# Tuning a helical minibinder against an HPr family protein

The starting design is a 75-residue minibinder in which a loop joins helix 1 to helix 2. It sits uncertainly on its target, an HPr family phosphocarrier protein from Thermoprotei, and the modelling cannot place it with confidence. Every structure and outcome described here is computed, and none rests on a binding measurement.

Target sequence: MTVEASFKILNRLGLHARPAALFVKTCRKFKSKIVIFKGDRMADAKNILQVLALDVNQGDEIKVVIEGEDEKEAYMEIENLIKKVLPEVDRG

Starting design: SERDRMRPLVEEAYREHKQAFRRPIARGLDDDPAIQPRLLSLAILADDMYMAFRAGRAKEADLRRSLEIIKRGLQ

Each mutant is made from the best design so far and compared with it. All swaps are in the binder, and residues of the target are identified as such.

## Helix 1 and the loop

The first mutant combines R22D in helix 1 with D30E in the loop. It comes out behind in the prediction, and both swaps are dropped. One reverses a charge, while the other lengthens an acidic side chain by a carbon. Neither design has a reliable placement on the target, so there are no contacts to compare, and the loss cannot be assigned to either swap.

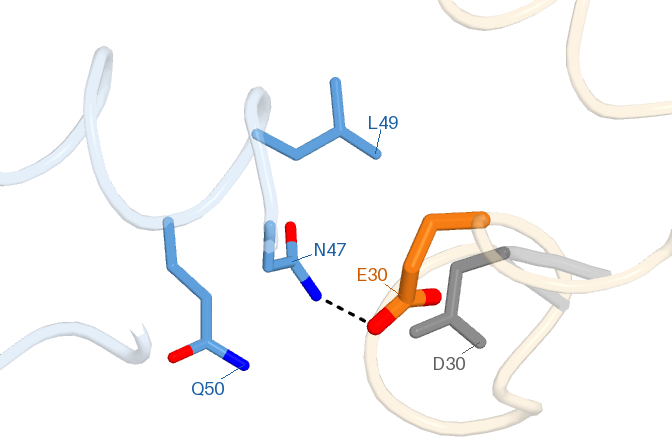
D30E near target Asn47, Leu49 and Gln50, with the old binder overlaid on the new pose and the old side chain in gray, the new one in orange and target residues in blue. The close-ups each come from a single predicted structure, whose polar contacts are dashed; the text counts only contacts that most of the models share.

M6Q, early in helix 1, leaves predicted affinity about the same. Glutamine is close to methionine in length but has a polar tip. The binder's position stays uncertain with either, and Met6 is retained.

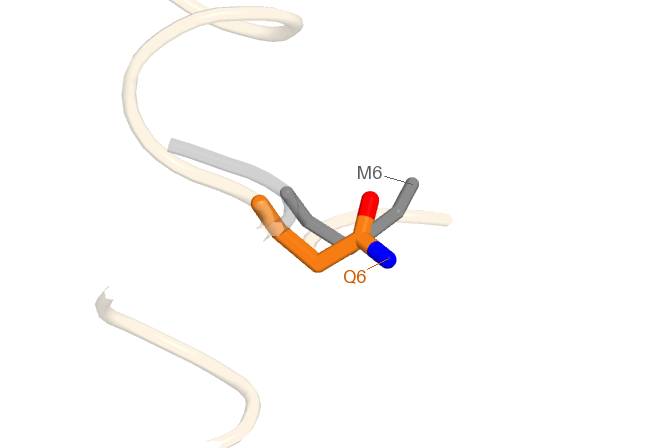
M6Q in an overlay of the two binders, with no target residue near enough to show.

With D31Q, the prediction is again essentially level. This swap replaces a negative charge in the loop with a longer, neutral amide that can still form hydrogen bonds. It does not settle the binder on the target, and Asp31 stays.

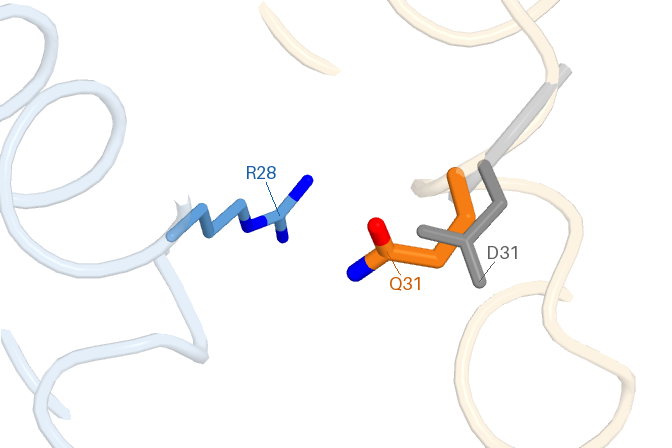
D31Q and target Arg28, with the old binder overlaid on the new pose.

R22I is predicted to weaken binding and is set aside. It puts a branched hydrocarbon in place of a long, positive side chain in helix 1. Both mutants lacking Arg22 have fallen behind, which may reflect the loss of its charge or of its good helix-forming tendency. The poses are too uncertain to tell.

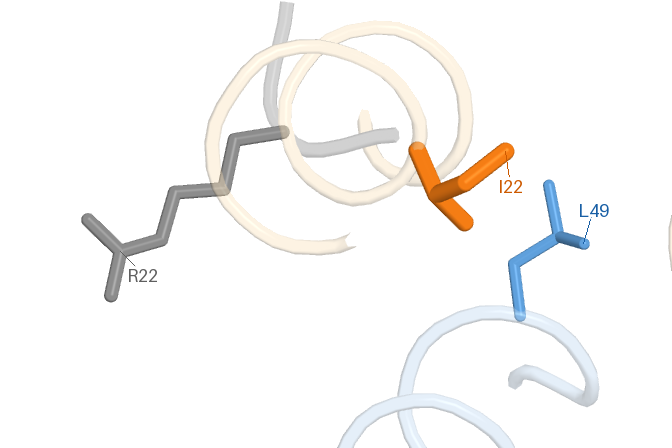
R22I and target Leu49, with the old binder overlaid on the new pose.

## The loop and helix 2

The next mutant pairs D30K with Y50F, and its predicted affinity is lower. The loop residue turns from negative to positive, and the aromatic ring in helix 2 loses its hydroxyl group. With no dependable contacts before or after, the two effects cannot be separated. Neither swap is kept.

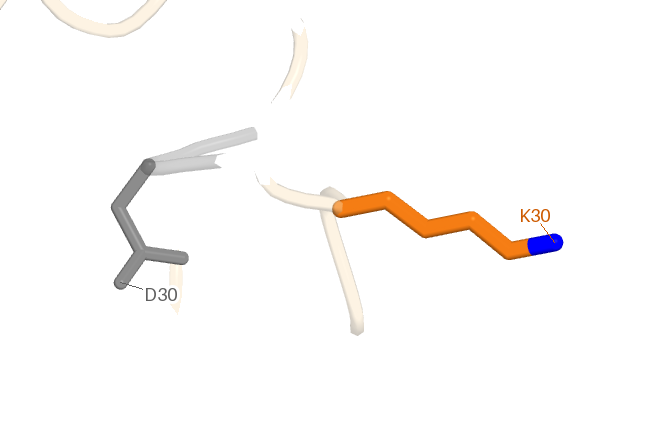
D30K in an overlay of the two binders, with no target residue in range.

L39E, in helix 2, comes out behind in the prediction, so Leu39 remains. The placement is still unresolved, and any explanation is an inference. A carboxylate is costly to remove from water, so glutamate would be a poor substitute if this leucine has to lie against a nonpolar surface.

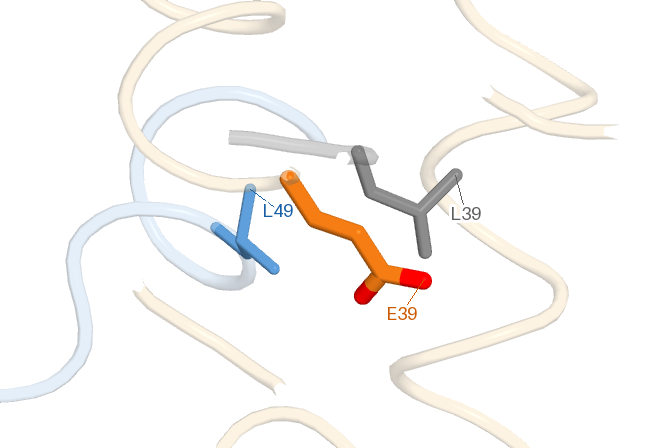
L39E beside target Leu49.

Together, L39D and L40F are predicted to weaken binding, and the pair is discarded. This mutant also lacks a trustworthy pose. The result agrees with the idea that position 39 tolerates an acid poorly, and aspartate is a weak helix former as well. The bulkier ring at position 40 could contribute, but it is not tested alone.

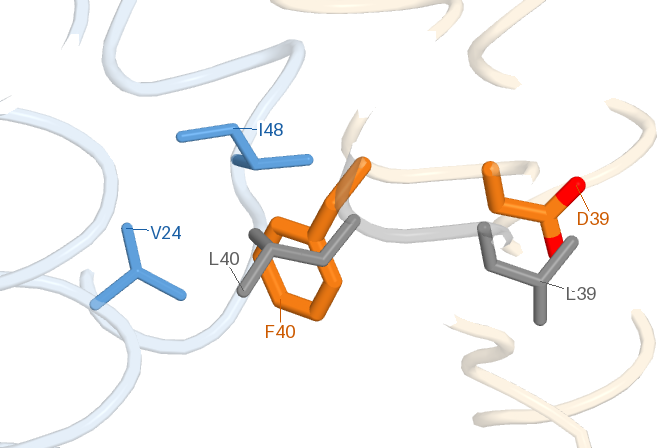
L39D and L40F with target Val24 and Ile48, the old binder overlaid on the new pose.

For D30R, predicted affinity is lower, and the starting design remains the best design so far. No firm contacts are available to explain it, but here the loop swap stands alone. Mutants with glutamate, lysine or arginine at position 30 have all fallen behind. Since these include both charges, the short reach of aspartate may matter as well as its charge, although only the arginine result is free of a second swap.

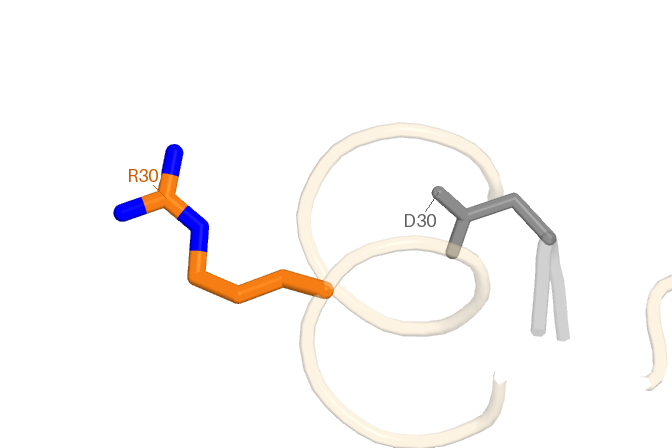
D30R in an overlay of the two binders, with no target residue close by.

## Along helix 1

P24A comes out ahead in the prediction and becomes the best design so far. The binder now has a pose that can be interpreted, yet Ala24 makes no consistent contact with the target. The likely benefit lies within the binder. Proline has no backbone NH to donate to a helical hydrogen bond, whereas alanine fits a helix readily and may help this part of helix 1 hold a useful shape.

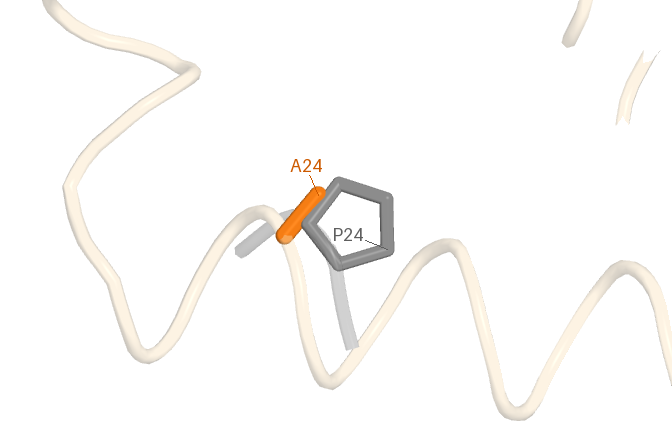
P24A, with no target residue near enough to show.

F21I, made on that background, is predicted to strengthen binding by a large margin and is carried forward. Phe21 lies against a nonpolar patch formed by target Leu49, Leu52 and Ala53, while Ile21 only grazes Leu49 and Ala53. The lighter contact does not by itself explain the gain. One possibility is that the rigid ring is too bulky here, and that a smaller hydrophobic side chain lets the rest of the binder seat better.

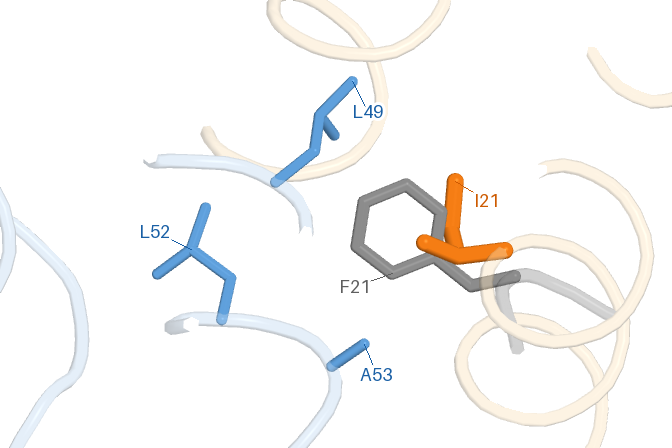
F21I facing target Leu49, Leu52 and Ala53.

With E16L added, predicted affinity is higher, and this mutant takes over as the best design so far. Neither glutamate nor leucine at position 16 engages the target consistently, but the binder shifts. Its Lys18 gains a hydrogen bond to target His16 and a salt bridge with target Asp55, and Ile21 settles against target Leu49. The binder's Arg22 leaves target Arg41, giving up some packing but also a close approach of positive charges, and loses its hydrogen bond to the backbone of target Ala53. The swap appears to act indirectly, through a pose with better matched charges.

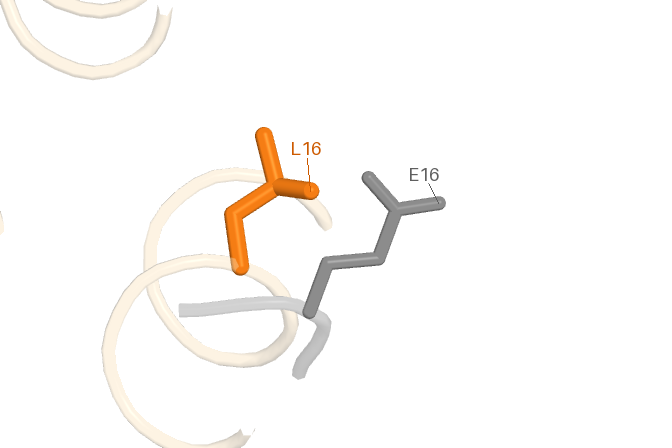
E16L with the old binder overlaid on the new pose and no target residue in range.

P8A comes out ahead in the prediction and is also kept. Position 8 has no lasting contact with the target before or after, and the binder's Lys18 loses its hydrogen bond to target His16, so the contacts do not account for the improvement. As at position 24, replacing proline with alanine plausibly makes helix 1 more regular.

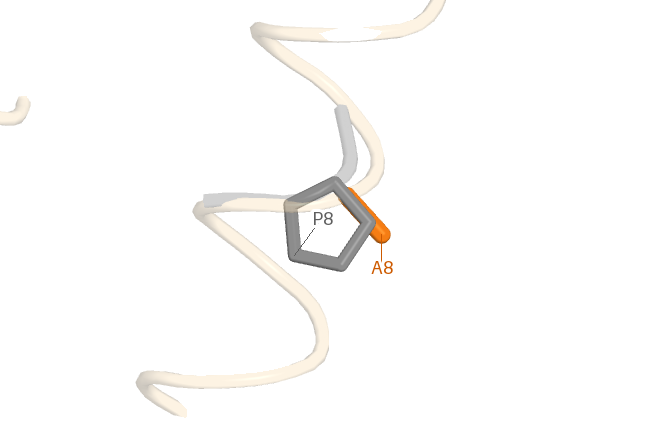
P8A, with no target residue close enough to draw.

## Across helices 1 and 2

The mutant carrying E11R in helix 1 and P37E in helix 2 is predicted to strengthen binding, and both swaps join the best design so far. Neither position touches the target reliably in either design. Removing another helical proline fits the earlier pattern, but the altered charges could also matter, and neither swap can be credited on its own.

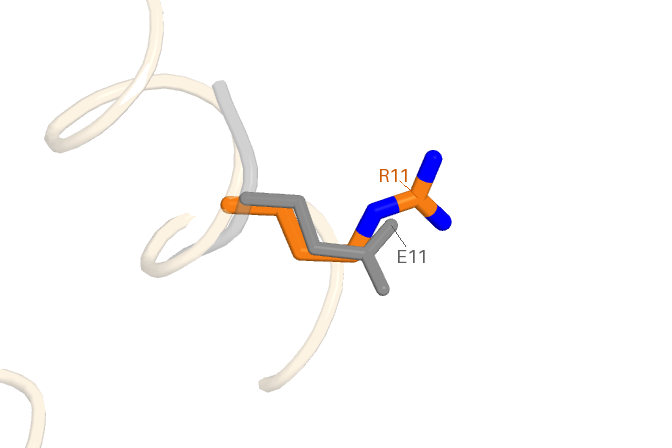
E11R, with no target residue nearby.

D47Y and R54S, both in helix 2, together leave predicted affinity about where it was, and they are not adopted. Asp47 rests against target Leu13 and Ala17, whereas Tyr47 contacts Ala17 and both leans on and hydrogen-bonds to target His16. Ser54 removes the positive charge that Arg54 holds close to target Arg12, but also loses the packing against that residue.

Elsewhere, the binder's Lys18 gains hydrogen bonds to target His16 and the backbone of target Leu52, and Ile25 reaches target Leu49. In exchange, Leu40 loses contact with target Ala17, and Tyr50 with target Leu13. The gains and losses may simply cancel.

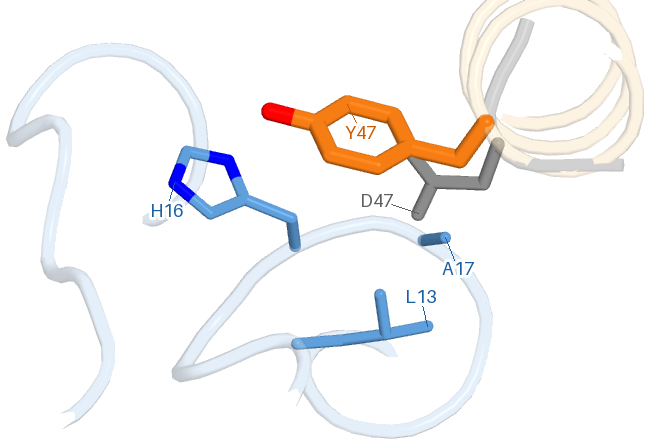
D47Y with target Leu13, His16 and Ala17.

I25M, in helix 1, comes out behind in the prediction, so Ile25 stays. Isoleucine sits against target Gln50, and methionine keeps that contact while extending to target Ala53. The wider reach does not explain the loss. Methionine is more flexible, and the cost of holding it still may exceed what the extra contact returns.

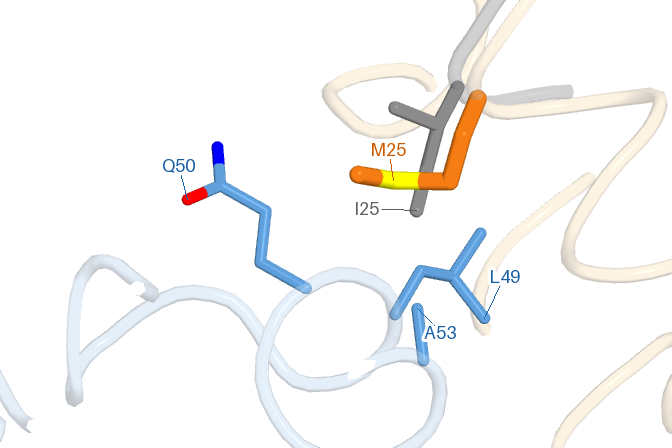
I25M among target Leu49, Gln50 and Ala53.

M51I, in helix 2, makes no real difference to predicted affinity, and Met51 is retained. Methionine lies against target Leu13, which the shorter isoleucine only brushes. Close packing at this spot seems to contribute little, at least when the replacement is also hydrophobic.

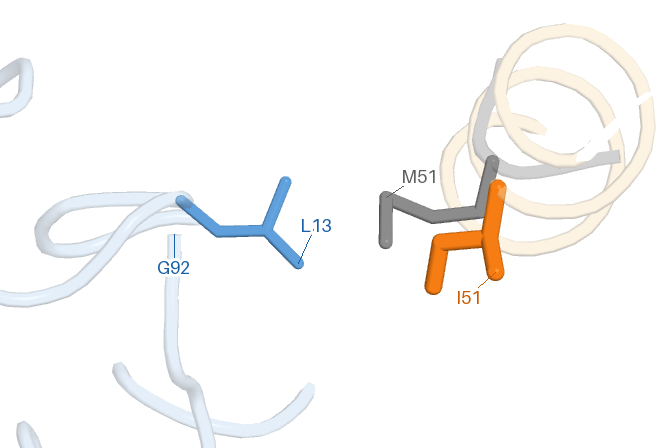
M51I with target Leu13 and Gly92.

## The assembled interface

The best design overall carries P8A, E11R, E16L, F21I, P24A and P37E. It comes out far ahead of the starting design in the prediction, and its interface is modelled with confidence. Among the swapped residues, only Ile21 is in steady contact with the target.

Final design: SERDRMRALVREAYRLHKQAIRRAIARGLDDDPAIQERLLSLAILADDMYMAFRAGRAKEADLRRSLEIIKRGLQ

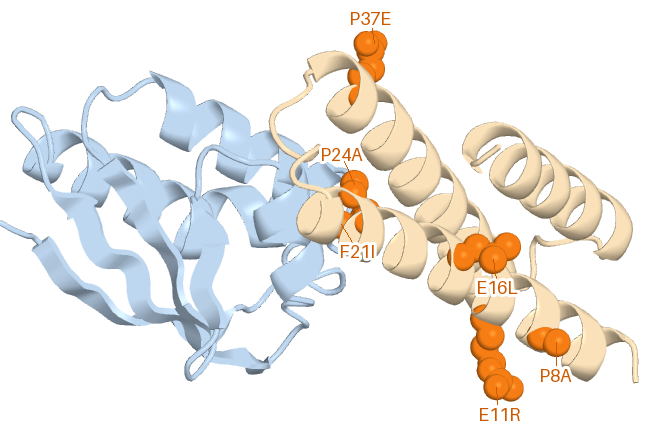
The whole final complex, with the target in pale blue, the binder in pale orange and side chains that differ from the start as orange spheres.

## What the target asks of a binder

The predictions favor aliphatic side chains over the target's nonpolar helical surface. In the final model, the binder's Ile21 covers target Leu49, Leu52 and Ala53, Leu39 also meets Leu49, and Ile25 rests on target Gln50. Binder Leu40 lies against target Ala17, Ala21 and Ile48, and Ile44 against target Ala17 and Arg18. Further along helix 2, Asp47, Tyr50 and Met51 gather around target Leu13, a region that seems more tolerant of change.

Matched polar groups border this core. Binder Lys18 forms a salt bridge with target Asp55, as binder Asp48 does with target Arg18. In the loop, Asp30 hydrogen-bonds to target Asn47 and Gln50, and Asp31 to Asn47, while Gln36 in helix 2 bonds to target Arg28. Several of these pairings are never varied, so they are supported by the model alone. Binder Arg54 remains close to the like charge of target Arg12, and the mutant that removes it, alongside another swap, shows no predicted gain.

The predictions argue against phenylalanine at binder position 21 and methionine at 25. Less firmly, since these mutants have no reliable pose, they disfavor an acid at 39, a longer charged residue at 30 and the loss of Arg22. Away from the contact surface, they favor leucine at 16 and alanine in place of the prolines in helix 1, probably because these help the binder present its existing side chains to the target.